# Minibinder variants against a Pseudomonas DUF3077 protein

The binder covered a long helical surface of a DUF3077 domain-containing protein from Pseudomonas, where small and hydrophobic side chains lay among polar and charged ones. The starting design, an 82-residue minibinder, met this surface with two helices. All structures and binding effects described here were predicted by computation, and none was measured in an experiment.

Target sequence: MDGDDMVGEAEAVTARELVIILGQYHSAIARLGSGIISLAGVLRRSEDADVKQAADEAWAKLNEFIDCMEGVADGLNALTQKKEAGNGE

Starting binder sequence: NIFVVIAALRLPRALMRFLKRYRAIVEQLERDLDAHPSGEKGDRHRAKARRQKTQAFRDFEDEGREIVGDGLDAIAADEAAN

Backbone model:
């Protein structure tokens, strides 16, 4: 518990602000991910072995990112389903 | 706030659908270019992929705006009720 209790209002990001920030974060990640997909997709065809290897590594990391994010989405969904079941009955 | 949690659920799934769709477009282009790497057929494959990428982005942006808008509307309705 750092600082005083008036920090609650000053530190509280409003729900509106947070929804907007999540949307911006979502959009930023999409632009980064699609950029990686486009660039690595082209460079994977390179005749330069070092370029191809780097592109293949980027492609693999993108696939890992997608898998991780699916796990996050599944986890969040499971938490809300558990809460809804407990509240709905 | 529950409306923030709902947005936090919907956004990751929308993002994953978009990235998987975008990846599939690029993978299909790679296969198409392996068969016809240059010339008129290669150019048509690149143009097709470009149109599909543009549409994927439009659909993603529309869904994102819907998710954020739904969250903001729900918050406003809740605040008006209190």
């Amino acid at each position: 518990m750092d600082g005083d209790d008036m920090v609650g209002e000053a530190e509280a990001v409003t729900a509106r602000e947070l929804v907007i920030i999540l949307g911006q974060y979502h959009s930023a990640i999409a632009r980064l991910g699609s950029g990686i997909i486009s660039l690595a997709g082209v460079l994977r065809r390179s005749e330069d072995a070092d370029v191809k290897q780097a592109a293949d590594e980027a492609w693999a990391k993108l696939n890992e990112f997608i898998d991780c994010m699916e796990g996050v989405a599944d986890g969040l969904n499971a938490l809300t389903q558990k809460k809804e079941a407990g509240n709905g009955e | 706030n529950i409306f923030v949690v709902i947005a936090a659920l919907r956004l990751p799934r929308a993002l994953m659908r978009f990235l998987k769709r975008y990846r599939a477009i690029v993978e299909q282009l790679e296969r198409d270019l392996d068969a016809h790497p240059s010339g008129e057929k290669g150019d048509r494959h690149r143009a097709k992929a470009r149109r599909q990428k543009t549409q994927a982005f439009r659909d993603f942006e529309d869904e994102g705006r819907e998710i954020v808008g739904d969250g903001l509307d729900a918050i406003a309705a809740d605040e008006a009720a209190n």

Each variant made one change to the parent sequence, meaning the best design up to that point. Changed positions always belong to the binder, and target residues are marked as such.

Variant 1. R13T shortened a helix 1 arginine that lay against target A73 and formed a salt bridge with target D74. The variant ranked level with the parent sequence, so R13 stayed. Threonine only grazed target A73 and N77, and the salt bridge was gone, which suggests that this charge pair contributed little.

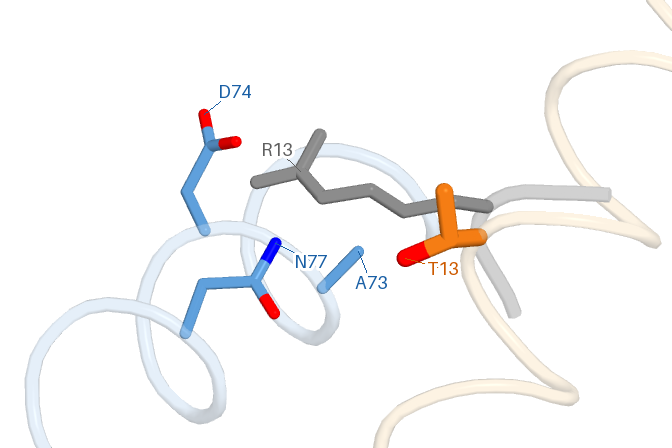
R13T beside target A73, D74 and N77, with the old side chain in gray, the new one in orange and target residues in blue. In every panel, a dashed line is a polar contact in that particular model; the text counts only contacts that most of the models share.

Variant 2. A7M put a long, flexible side chain in place of a helix 1 alanine that touched target V19. The modelled interaction was essentially unchanged, and alanine was retained. Methionine met the same valine, so its extra length apparently found no further surface worth covering.

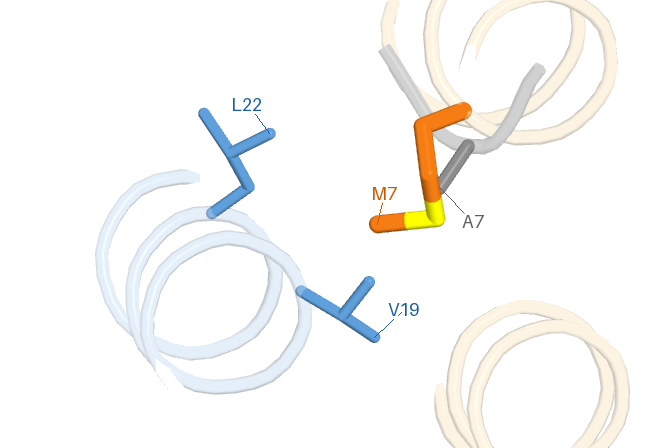
A7M with target V19 and L22.

Variant 3. G64V added a side chain to a helix 2 glycine that had only a glancing contact with target H26. The modelled interaction got stronger, and this variant became the parent sequence. V64 settled against target G23. Binder L11 also gained contact with that glycine, while binder P12 reached target H26 and binder F60 lost touch with it. A glycine leaves a hollow in the side of a helix, and valine probably filled the one on the target. Replacing the binder's flexible glycine may also have steadied helix 2.

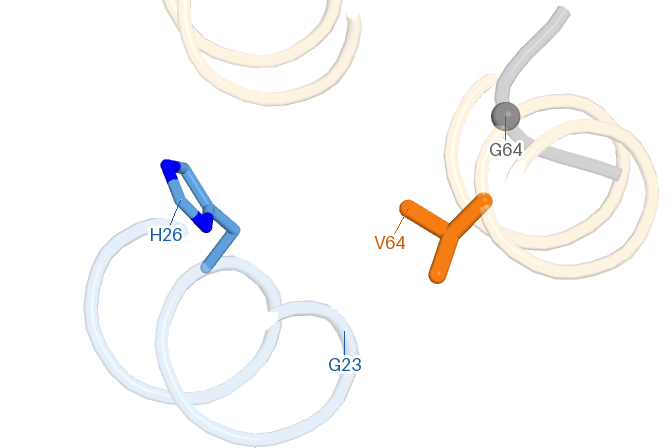
G64V with target G23 and H26.

Variant 4. N1S changed the binder's first residue, a loop asparagine resting on target A15. It scored about the same as the parent sequence and was not kept. The shorter serine made only faint contact with that alanine. Chain ends are often mobile, which may be why loosening this one mattered so little.

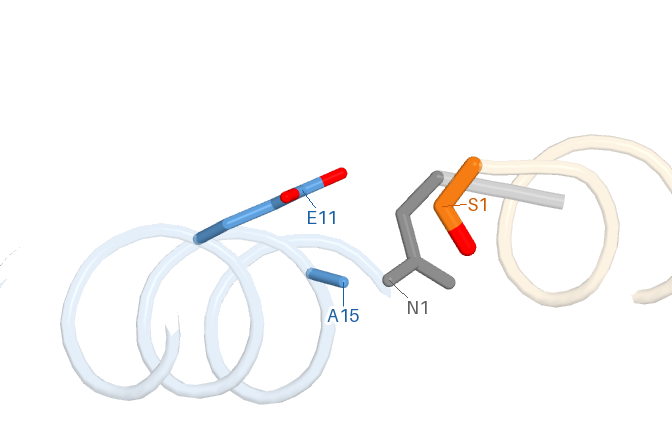
N1S near target E11 and A15.

Variant 5. F57E placed an acid on helix 2 where a phenylalanine had lain against target R31 and S34. The ranking hardly moved, and F57 remained. Glutamate found no lasting partner, despite the nearby arginine. Binder E61 also lost its salt bridge with target R31, and binder A7 its contact with target V19. The contacts do not explain why these losses were tolerated.

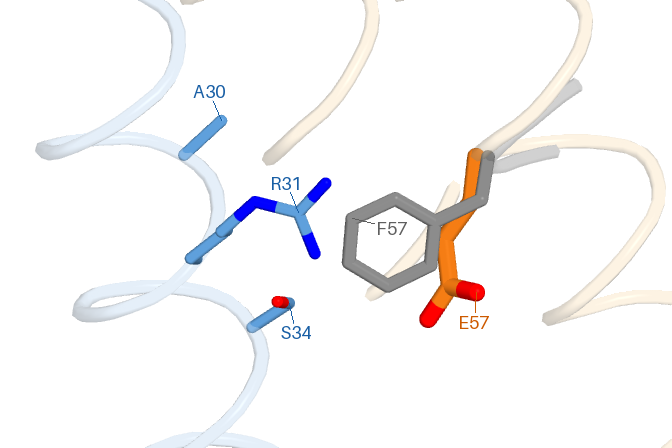
F57E with target A30, R31 and S34.

Variant 6. F3I exchanged an aromatic ring for a branched side chain early in helix 1, where phenylalanine just brushed target V19. Predicted binding stayed much the same, and the parent sequence stood. Isoleucine had no stable contact with the target. Elsewhere, binder L9 gained target A73 and binder P12 gained target M69, while binder N1 and A7 lost target A15 and V19, respectively. These small shifts may have offset one another.

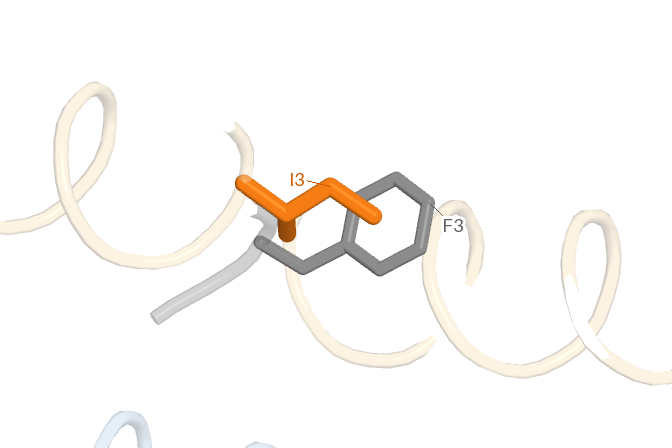
F3I, with no target residue near enough to be drawn.

Variant 7. L9M replaced a helix 1 leucine that leaned on target L76. The variant ranked alongside the parent sequence and was set aside. Methionine kept that contact and also reached target N77. Binder P12 picked up target M69, and binder I75 lost target A12. Either hydrophobic side chain seemed able to cover this patch.

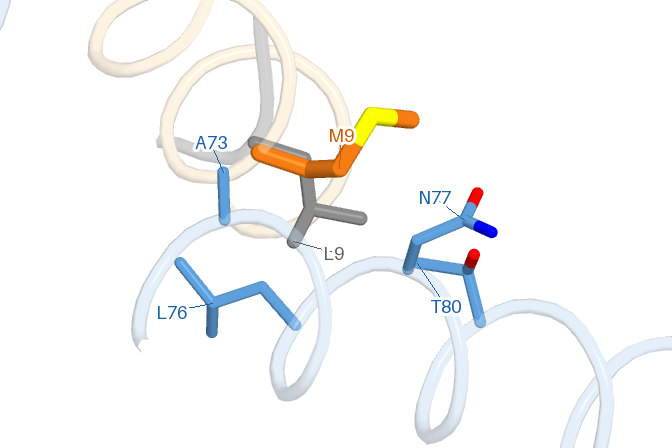
L9M with target A73, L76, N77 and T80.

Variant 8. F3D put a negative charge in place of the phenylalanine that skimmed target V19. The modelled interaction was neither stronger nor weaker, so F3 stayed. Aspartate made no persistent contact, and binder I75 lost target A12. With aromatic, branched and acidic residues all ranking alike, position 3 probably lay outside the working interface.

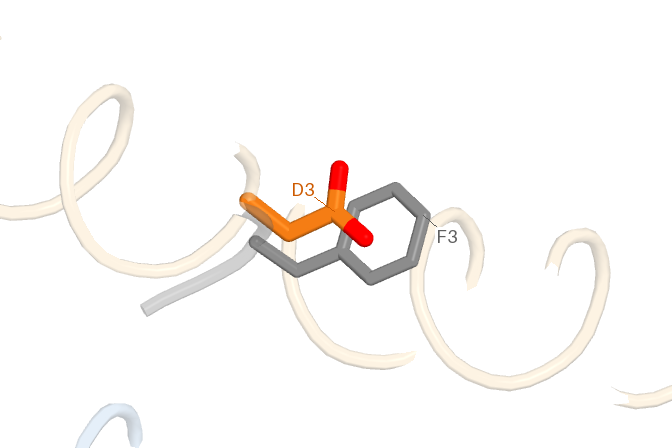
F3D, with no target residue within drawing range.

Variant 9. R13N introduced a short, neutral amide at the helix 1 arginine, which in this parent sequence only grazed target N77. The result was a near tie, and the change was dropped. Asparagine lightly touched target A73 and N77. Together with R13T, this suggests that position 13 needed neither length nor positive charge.

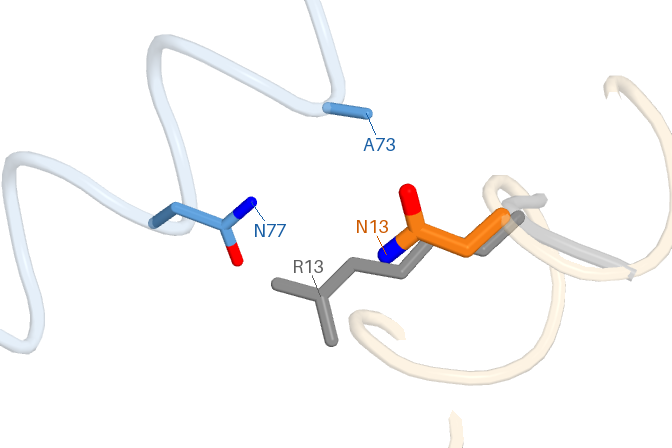
R13N with target A73 and N77.

Variant 10. D34E lengthened an acid at the far end of helix 1 that formed a salt bridge with target R45. It scored on a par with the parent sequence, which kept D34. Glutamate carried the same charge but held no steady contact with the target. Salt bridges at the edge of an interface compete with water, so this one may have been worth little.

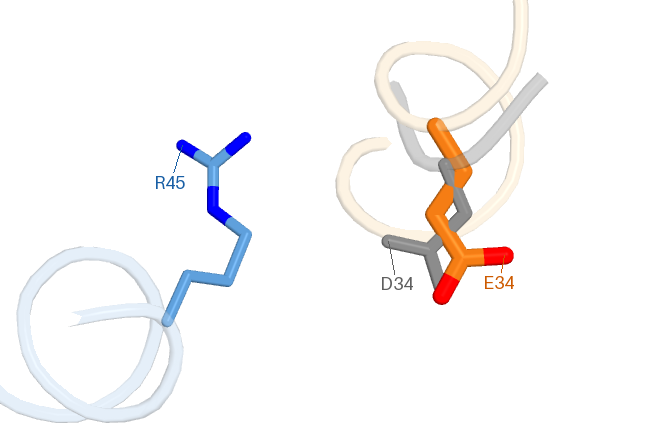
D34E with target R45.

Variant 11. L15D put a short acid in place of a helix 1 leucine nestled among target H26, I29 and A30. The variant was expected to be a far weaker binder and was rejected. Aspartate hydrogen-bonded to target H26 and S27, including the serine's backbone, and still touched target A30, but no longer reached target I29. The whole binder shifted. Its N1 and V4 lost contacts with target A15, and V4 with target L18, while its F3, A7 and A8 met target R16, I20 and L76, respectively. The new hydrogen bonds probably could not repay the cost of putting a charge into a hydrophobic site.

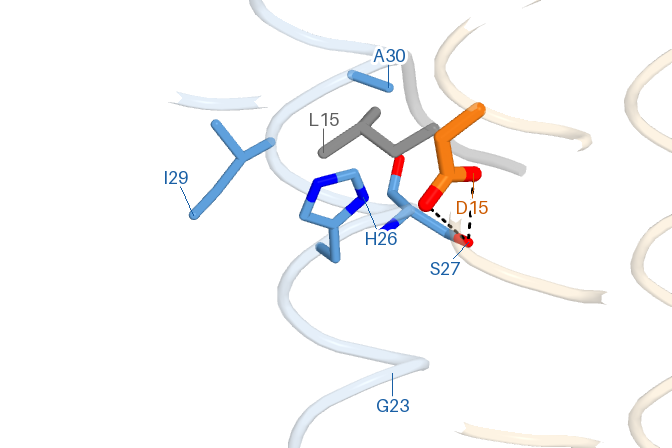
L15D with target G23, H26, S27, I29 and A30.

Variant 12. M16I substituted a branched side chain for a helix 1 methionine that spanned target I66, M69 and E70. This variant scored above the parent sequence and replaced it, carrying G64V along. Isoleucine kept target M69 and E70 but gave up target I66, so the contacts alone do not account for the gain. One possibility is that the stiffer side chain had less freedom to lose on binding.

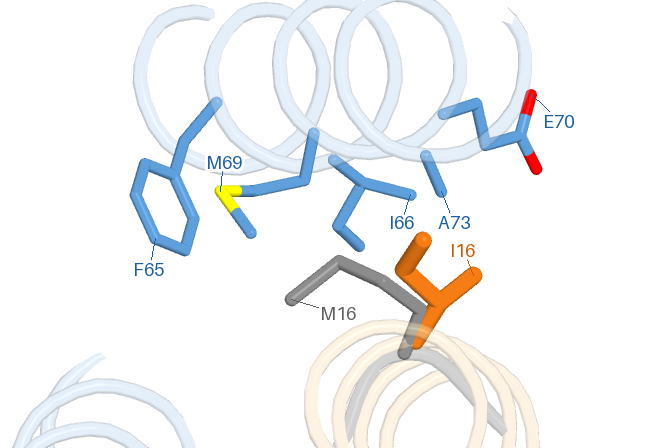
M16I with target F65, I66, M69, E70 and A73.

Variant 13. E61Y replaced a helix 2 glutamate that hydrogen-bonded to target S27 and formed a salt bridge with target R31. No real difference in rank followed, and E61 was retained. Tyrosine lay along target R31 and hydrogen-bonded to it, apparently an even trade for the glutamate's interactions.

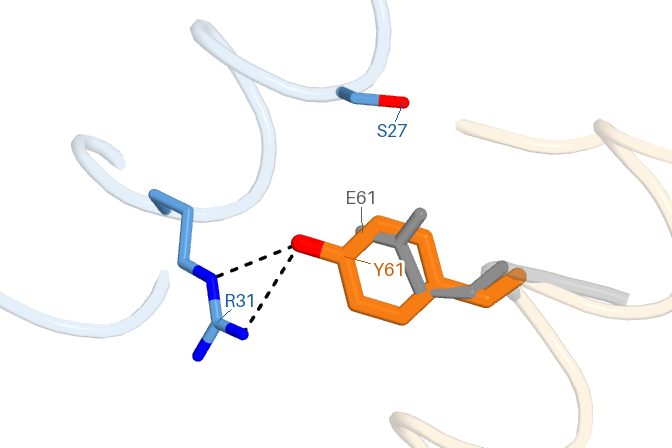
E61Y with target S27 and R31.

Variant 14. F60E put an acid in place of a helix 2 phenylalanine that covered target S27 and A30. The modelled interaction got weaker, and the change was discarded. Glutamate made a hydrogen bond to target H26 but lost the ring's contacts. Binder L11 also lost target G23, while binder L15 gained target F65. A broad ring probably suited these small target residues better than a charged group that prefers water.

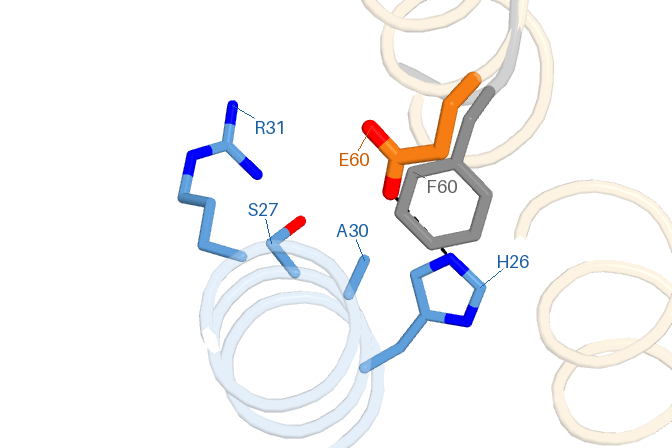
F60E with target H26, S27, A30 and R31.

Variant 15. I16R brought a positive charge to the helix 1 position where isoleucine touched target M69 and E70. It ranked worse than the parent sequence, so I16 stayed. Arginine reached target I66 and formed a salt bridge with target E70, but it left target M69, and binder K20 lost its own bridge to that glutamate. Binder L9 traded target T80 for A73 and N77, and binder L15 gained target F65. The likely problem was that the new salt bridge merely displaced an existing one, at the price of a hydrophobic contact that both methionine and isoleucine had made.

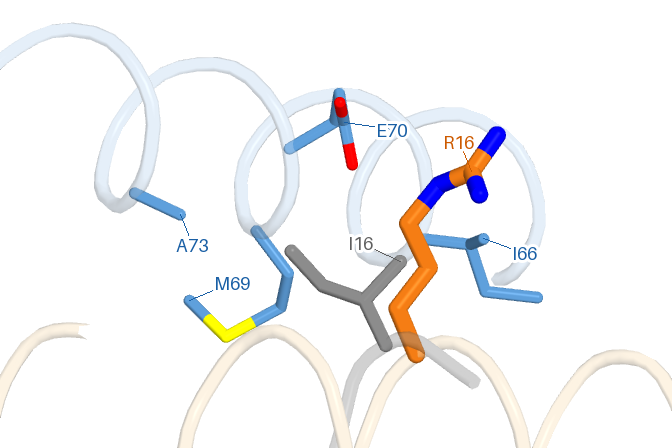
I16R with target I66, M69, E70 and A73.

Variant 16. V26M lengthened a helix 1 valine that sat against target I37 and W59. Predicted binding was comparable to that of the parent sequence, which was left as it was. Methionine kept target I37 and exchanged the tryptophan for target S38 and G41, while binder Y22 lost its hydrogen bond to target S38. The gains and losses seem to have balanced.

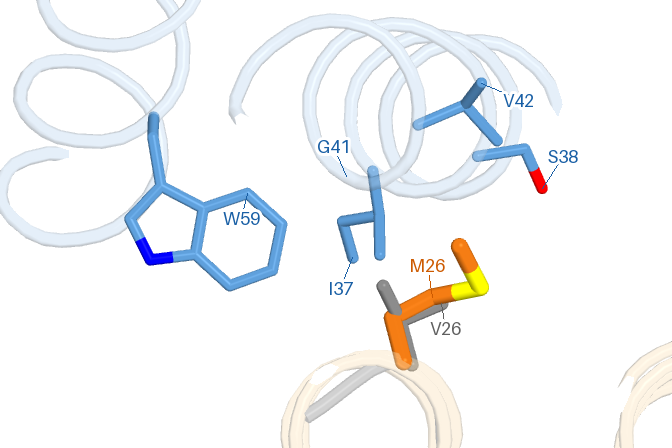
V26M with target I37, S38, G41, V42 and W59.

Variant 17. P12T replaced a proline within helix 1 that rested against target H26. The variant was expected to be a stronger binder and became the parent sequence, retaining G64V and M16I. Threonine hydrogen-bonded to target H26 and fitted against target M69, V72 and A73. Nearer the start of the helix, binder I2 gained target T80 and K83, and binder V5 gained target L79. Binder L9 lost target T80, and binder R13 lost the contact with target A73 and salt bridge with target D74 that it had in the preceding parent sequence. Threonine's hydroxyl and methyl groups plausibly suited a site with both polar and hydrophobic walls. Removing proline, which cannot donate a backbone hydrogen bond, may also have let the helix lie closer to the target.

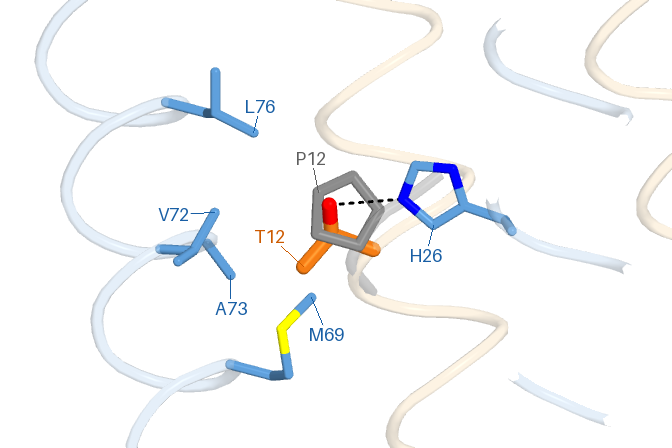
P12T with target H26, M69, V72, A73 and L76.

Variant 18. L15M put methionine in place of the helix 1 leucine lodged among target H26, I29 and A30. The two designs ranked about equally, and leucine was kept. Methionine held target H26 and I29 and reached target F65 and M69 instead of A30, while binder T12 lost target V72. Set beside L15D, this suggests that hydrophobic character mattered more here than exact shape.

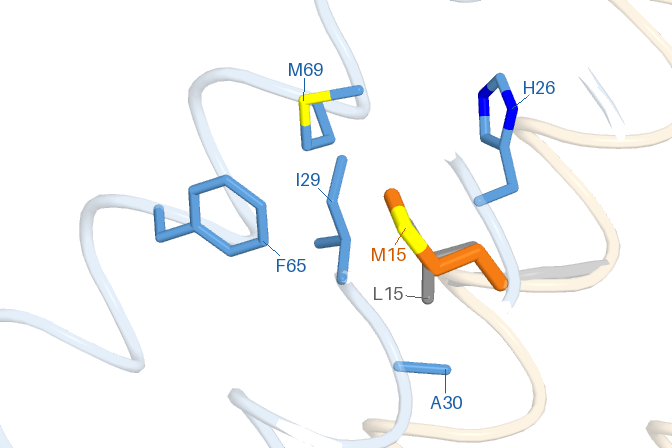
L15M with target H26, I29, A30, F65 and M69.

Variant 19. F60Y added a hydroxyl to the helix 2 ring, which in this parent sequence touched target H26, S27 and A30. The modelled interaction held steady, and the change was not adopted. Tyrosine still covered target S27 and A30 and made a hydrogen bond to the backbone of target H26. Given the result for F60E, the ring was probably the useful feature, with the hydrogen bond adding little.

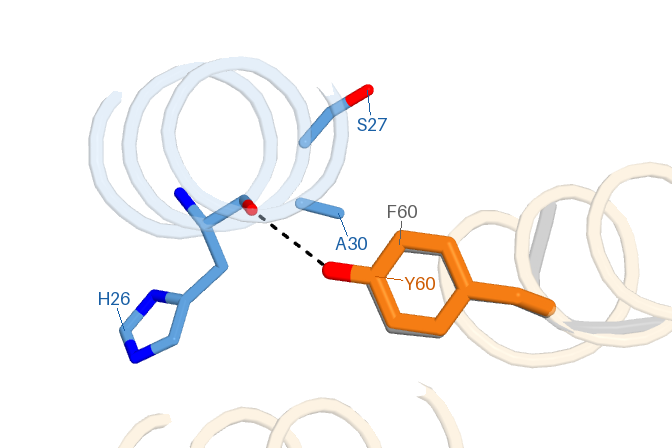
F60Y with target H26, S27 and A30.

The best design overall was variant 17, which combined G64V, M16I and P12T. It ranked far better than the starting design, and its interface was predicted with confidence.

Final binder sequence: NIFVVIAALRLTRALIRFLKRYRAIVEQLERDLDAHPSGEKGDRHRAKARRQKTQAFRDFEDEVREIVGDGLDAIAADEAAN

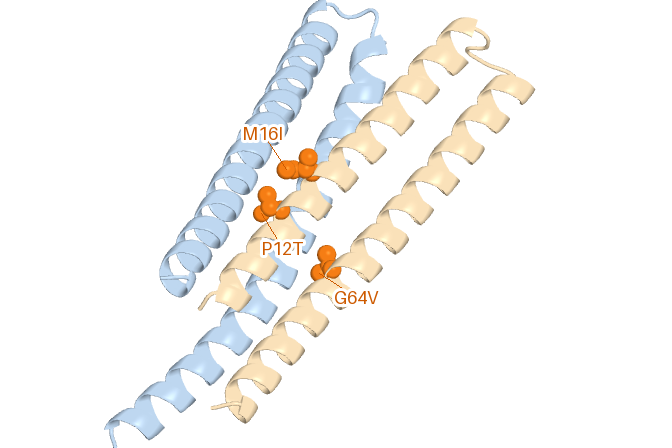
The final complex, with the target in pale blue, the binder in pale orange and the side chains changed by P12T, M16I and G64V as orange spheres.

For this target, the predictions favored close, uncharged packing around target G23, H26, I29, A30 and M69. On binder helix 1, that meant threonine over proline at position 12, a hydrophobic residue such as leucine or methionine at 15, and isoleucine over methionine or arginine at 16. On helix 2, it meant an aromatic ring at 60 and valine over glycine at 64. Binder L11, F18, L19 and Y22 also lined the modelled interface but were never varied, so their importance remained untested.

Binder positions 1, 3, 7, 9, 13, 26, 34, 57 and 61 tolerated the changes tried, even where a salt bridge was lost. What the predictions disfavored was charge in the central hydrophobic positions: aspartate at 15, arginine at 16 and glutamate at 60. Each formed a new hydrogen bond or salt bridge and still ranked worse. The polar group they did favor, on threonine 12, made its hydrogen bond while also adding hydrophobic contact.